The starting design is a helical minibinder of 75 residues, set against a DUF2059 domain-containing protein from Undibacterium.

Target sequence: MKIFLTSLSISLFLVNTPLFAETVATKPSDASIKKVFELTKTSEMLKSLEGQMEMLTKNMMQQALKGETISPEEQKILDNFREKVAVLNKENMSWEKLEPLFVEIYAKTLSQDDITGMINFYQSPAGQSFVNKMPLIMQESMGTVQKLMPTMLEKLRLANQEMLDELKAIKK

Starting design: MFLEIFLAYLSEIVDTVLDIAEAFAEKNGLSDEELQEKIDNVLDTAEDGVKQLGSGDFAKAFRKKLSSSSSSSSS

The binder's first helix lays a largely nonpolar stripe, from F2 to F24, along target helices rich in methionine and leucine. Its second helix runs alongside, meeting the target's M60, Q63 and E68. All structures and changes in binding here come from a computational model judging predicted interfaces, not from measurement. Each variant is compared with its parent, the best design so far.

## Variant 1

I13->F + L30->F ranks far worse, and the model cannot place it reliably. In the parent, I13 nestles among the target's M53, T57 and M60, while L30, in a loop, touches target E68. An aromatic ring may be too bulky at either site.

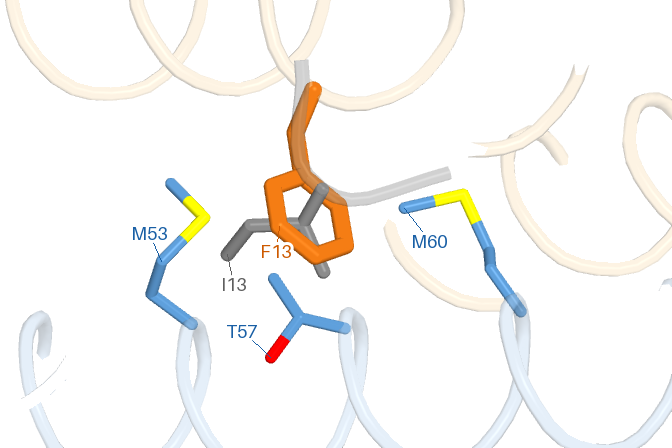
I13->F beside target M53, T57 and M60, with the old side chain gray, the new one orange and target residues blue. Each close-up shows one of several predicted models, with close polar atoms joined by dashes; the text follows the consensus of the predictions, so the two can differ.

## Variant 2

With N28->D + K65->A, computed binding goes down. The binder's N28 hydrogen-bonds to target E68, whereas aspartate confronts it with a like charge. The binder shifts, and its F2 leaves target F102. Repulsion is plausible, but the third-helix swap at 65 could contribute despite having no steady target contact.

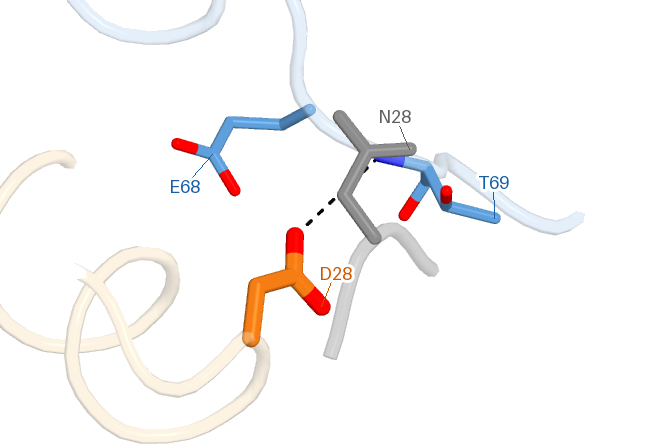
N28->D near target E68 and T69.

## Variant 3

V14->T + T45->V ranks about level with the parent. Although the pose shifts, binder position 14 still meets target M60, and 45 still meets target N59 and M60. Valine and threonine are similarly shaped, which may matter more here than a hydroxyl group.

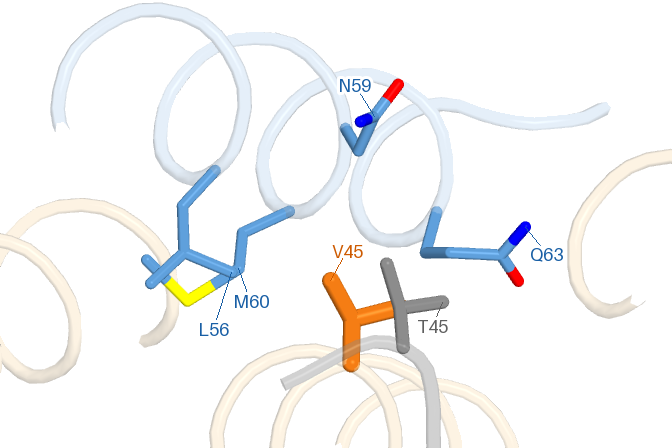
T45->V with target L56, N59, M60 and Q63.

## Variant 4

L7->A + K27->A is far less likely to bind, by the model, and yields no dependable pose. Alanine cannot reproduce the salt bridge from binder K27 to target E74. Binder L7 only grazes target M142, but might support the binder's own fold, so either loss could matter.

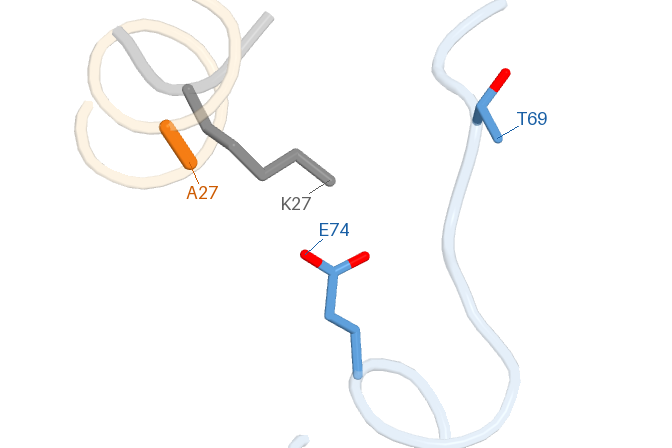
K27->A, overlaid on the parent's pose, near target T69 and E74.

## Variant 5

Computed binding holds roughly steady for T45->V + L53->V. Valine at binder position 45 again rests against target N59 and M60. The pose shifts, and the shorter side chain at 53 loses target Q52, suggesting that this second-helix contact is dispensable.

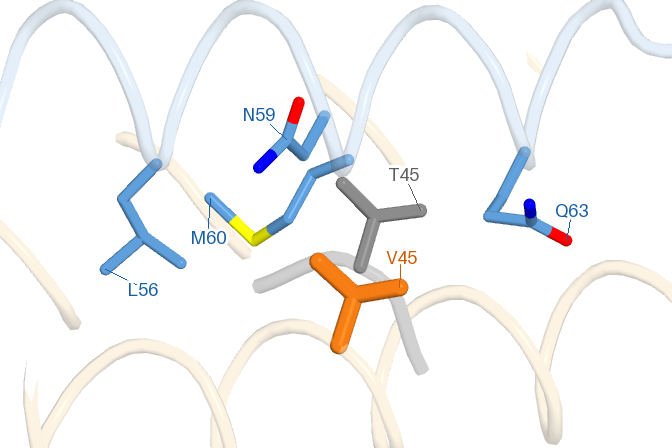
T45->V among target L56, N59, M60 and Q63.

## Variant 6

A21->Y + K27->N sends computed binding sharply down, leaving no trustworthy placement. The binder's small A21 lies against target A64, where tyrosine probably lacks room. Neutral asparagine also cannot form the salt bridge to target E74, and the two effects cannot be separated.

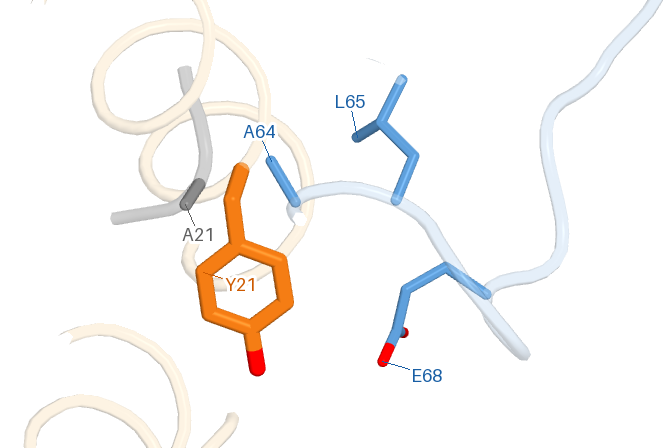
A21->Y, overlaid on the parent's pose, with target A64, L65 and E68.

## Variant 7

K27->R + F58->L leaves the ranking essentially unchanged. Arginine keeps the positive charge and the salt bridge to target E74, though not lysine's packing against it. Binder position 58, in the third helix, has no steady target contact before or after.

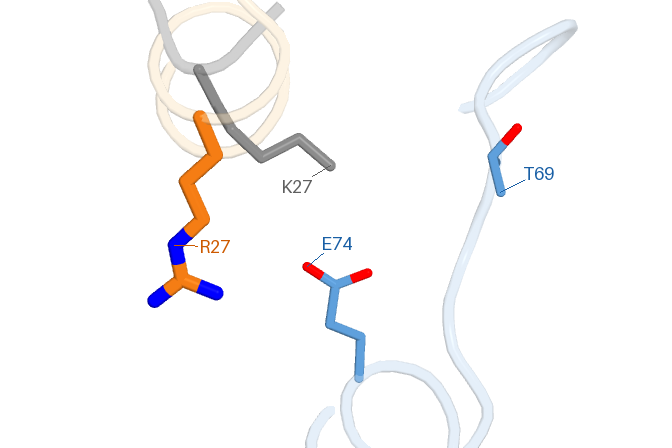
K27->R beside target T69 and E74.

## Variant 8

By the model, N28->D + F58->A is about as likely to bind as the parent. Aspartate again faces target E68, but in the shifted pose binder K38 gains a hydrogen bond to the backbone of target A64, and binder A58 brushes target Q139, G143 and Q146. The like-charge pairing of variant 2 is evidently tolerable in some settings.

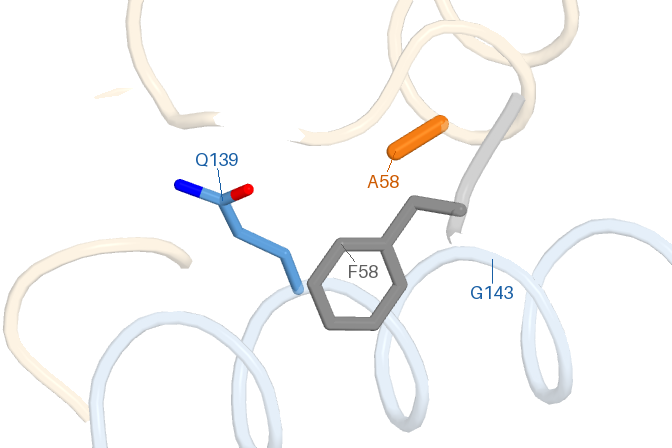
F58->A near target Q139 and G143.

## Variant 9

G54->A + F58->K ranks worse. The new alanine touches target M142 and hydrogen-bonds through its backbone to target Q139, while the lysine finds no steady partner. Meanwhile the binder moves, and its F2 loses target T42 and F102, which may outweigh the local gains.

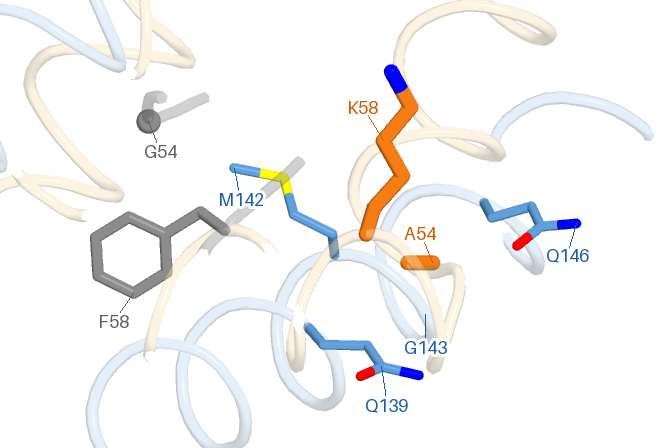
G54->A + F58->K with target Q139, M142, G143 and Q146.

## Variant 10

Computed binding falls steeply with N41->D + V42->A, and no reliable pose emerges. In the parent's second helix, N41 leans on target Q63, and V42 fits against target M60, Q63 and A64. Alanine may leave a gap, and aspartate's charge may be costly to bury.

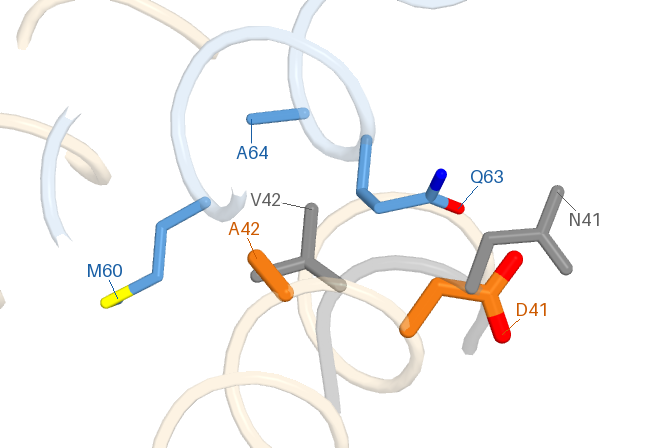
N41->D + V42->A against target M60, Q63 and A64.

## Variant 11

A21->V + K65->A ranks far worse. Valine still touches target A64, but the binder shifts: its F2 leaves target F102, its Y9 loses a hydrogen bond to target N89, and its K27 stops packing against target E74. As in variant 6, bulk at 21 may pry the helices apart, though K65->A, which makes no steady contact, is not excluded.

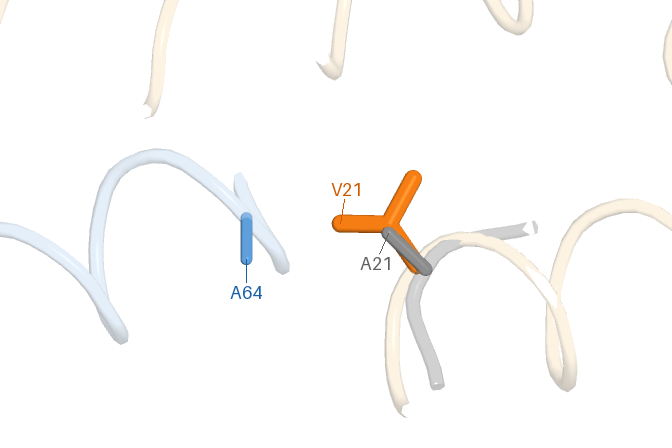
A21->V opposite target A64.

## Variant 12

V17->L + F24->Q makes binding much less likely, by the model. Leucine retains the contacts with target M60 and M61. The binder's F24 ring sits among target L65, I70, E74 and L78, whereas glutamine merely skims that site. Lost hydrophobic packing is the likelier cause.

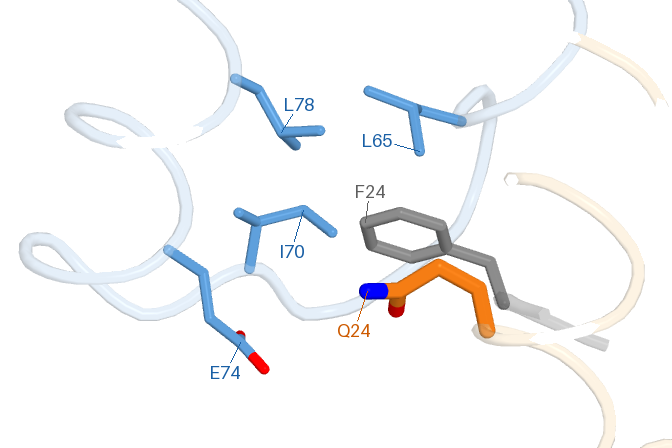
F24->Q among target L65, I70, E74 and L78.

## Variant 13

For F2->M + F6->K, computed binding goes down. Methionine keeps target T42 and F102 and trades M45 for L46, W95 and L98. Lysine gives up target M53 and M142 and hydrogen-bonds to target N89, which binder Y9 releases as the pose shifts. A charge probably suits these oily surroundings less than a ring does.

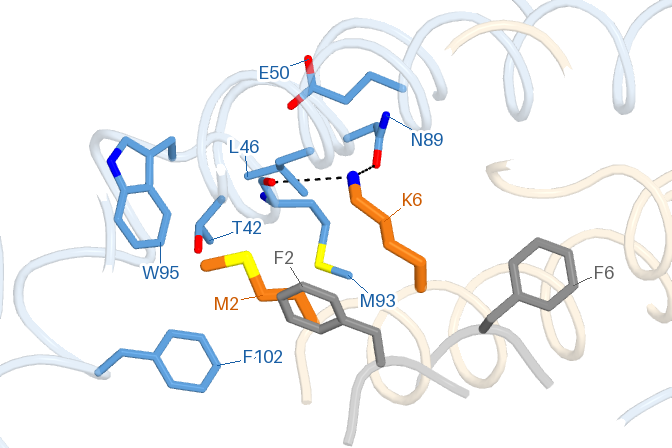
F2->M + F6->K with target residues including T42, L46, N89, M93, W95 and F102.

## Variant 14

Y9->E + G56->P ranks better and becomes the parent. Binder position 9 exchanges target M53 and N89 for N92 and M93, while proline lightly touches target Q139. Along the first helix, binder F6, L10 and I20 gain target Q52, M60 and F81, respectively. Removing the ring may let that helix settle, or proline may stiffen the start of the third helix; neither swap is tested alone.

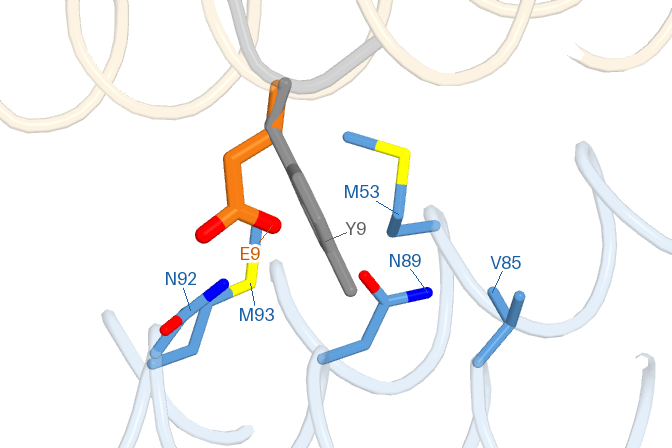
Y9->E with target M53, V85, N89, N92 and M93.

## Variant 15

R63->V + K65->P ranks about the same as the new parent. Valine comes within grazing distance of target K41 and N132, while proline drops faint contacts with target K47 and S48. This stretch of the binder's third helix appears peripheral.

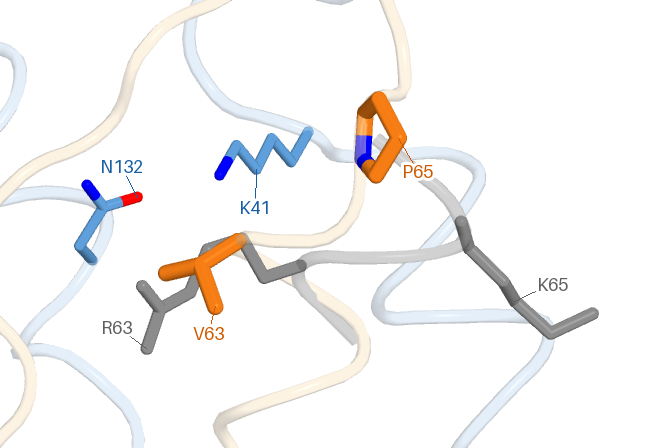
R63->V + K65->P with target K41 and N132.

## Variant 16

K27->E + D40->H lowers computed binding. Binder K27 pairs with target E74 and hydrogen-bonds to the backbone of target T69; glutamate replaces both with a like-charge encounter. Histidine scarcely reaches target R157, so charge reversal is the likelier cause. The drop is smaller than in variants 4 and 6, hinting that their companion swaps matter, although the parent differs.

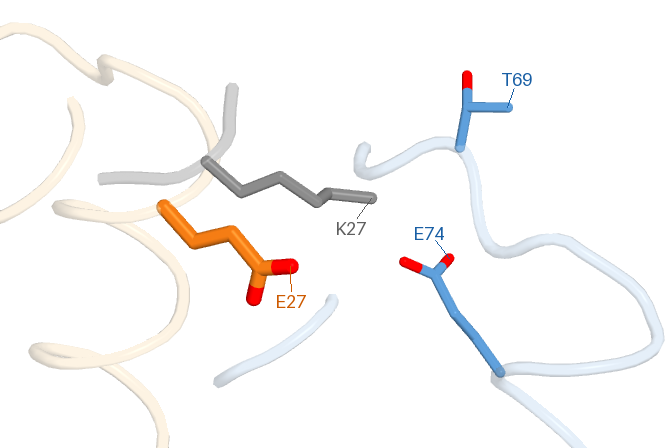
K27->E beside target T69 and E74.

## Variant 17

With E26->K + S55->G, computed binding goes up, and both swaps are kept. Binder position 26 has no steady target contact in either form, and loop position 55 only brushes target Q139, so their own contacts do not explain the gain. Elsewhere, binder I20 reaches target L65, binder N41 hydrogen-bonds to target Q63, and the backbone of binder K51 bonds to target Q139. A more pliable loop might permit this adjustment.

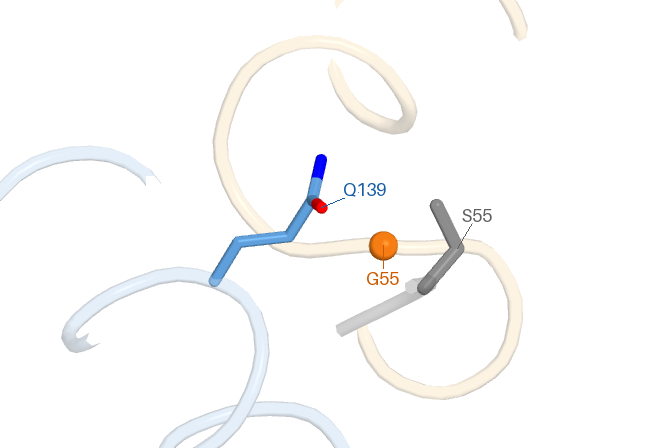
S55->G near target Q139.

## The resulting design

The best design carries Y9->E + E26->K + S55->G + G56->P. It ranks far better than the start, and its interface is predicted with confidence.

Final sequence: MFLEIFLAELSEIVDTVLDIAEAFAKKNGLSDEELQEKIDNVLDTAEDGVKQLGGPDFAKAFRKKLSSSSSSSSS

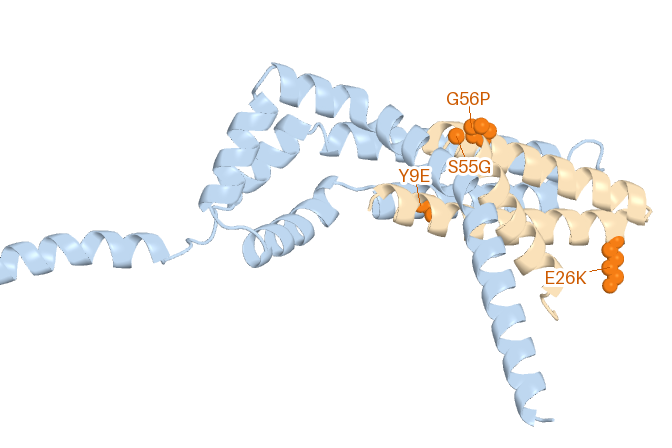
The final complex, with the target pale blue, the binder pale orange and side chains that differ from the start as orange spheres.

The predictions favor a hydrophobic face along the binder's first helix. At one end, F2 and F6 cover target residues including L46, L49 and F102. In the middle, L10, I13, V14 and V17 lie over the target's M53, M60 and M61. At the other end, I20 and a large nonpolar side chain at 24 meet target L65 and L78. Binder V42 adds packing from the second helix. The model also prefers a small residue at binder position 21, opposite target A64, and lysine or arginine at 27, opposite target E74.

Glutamate at binder position 9 with proline at 56, and lysine at 26 with glycine at 55, are favored as pairs, while positions 14, 45 and 53 tolerate conservative swaps. Since every variant combines swaps, the cautions are inferences: the predictions argue against extra bulk at binder positions 13 and 21, polar or charged side chains at 6 and 24, a smaller residue at 42, and a negative charge at 27.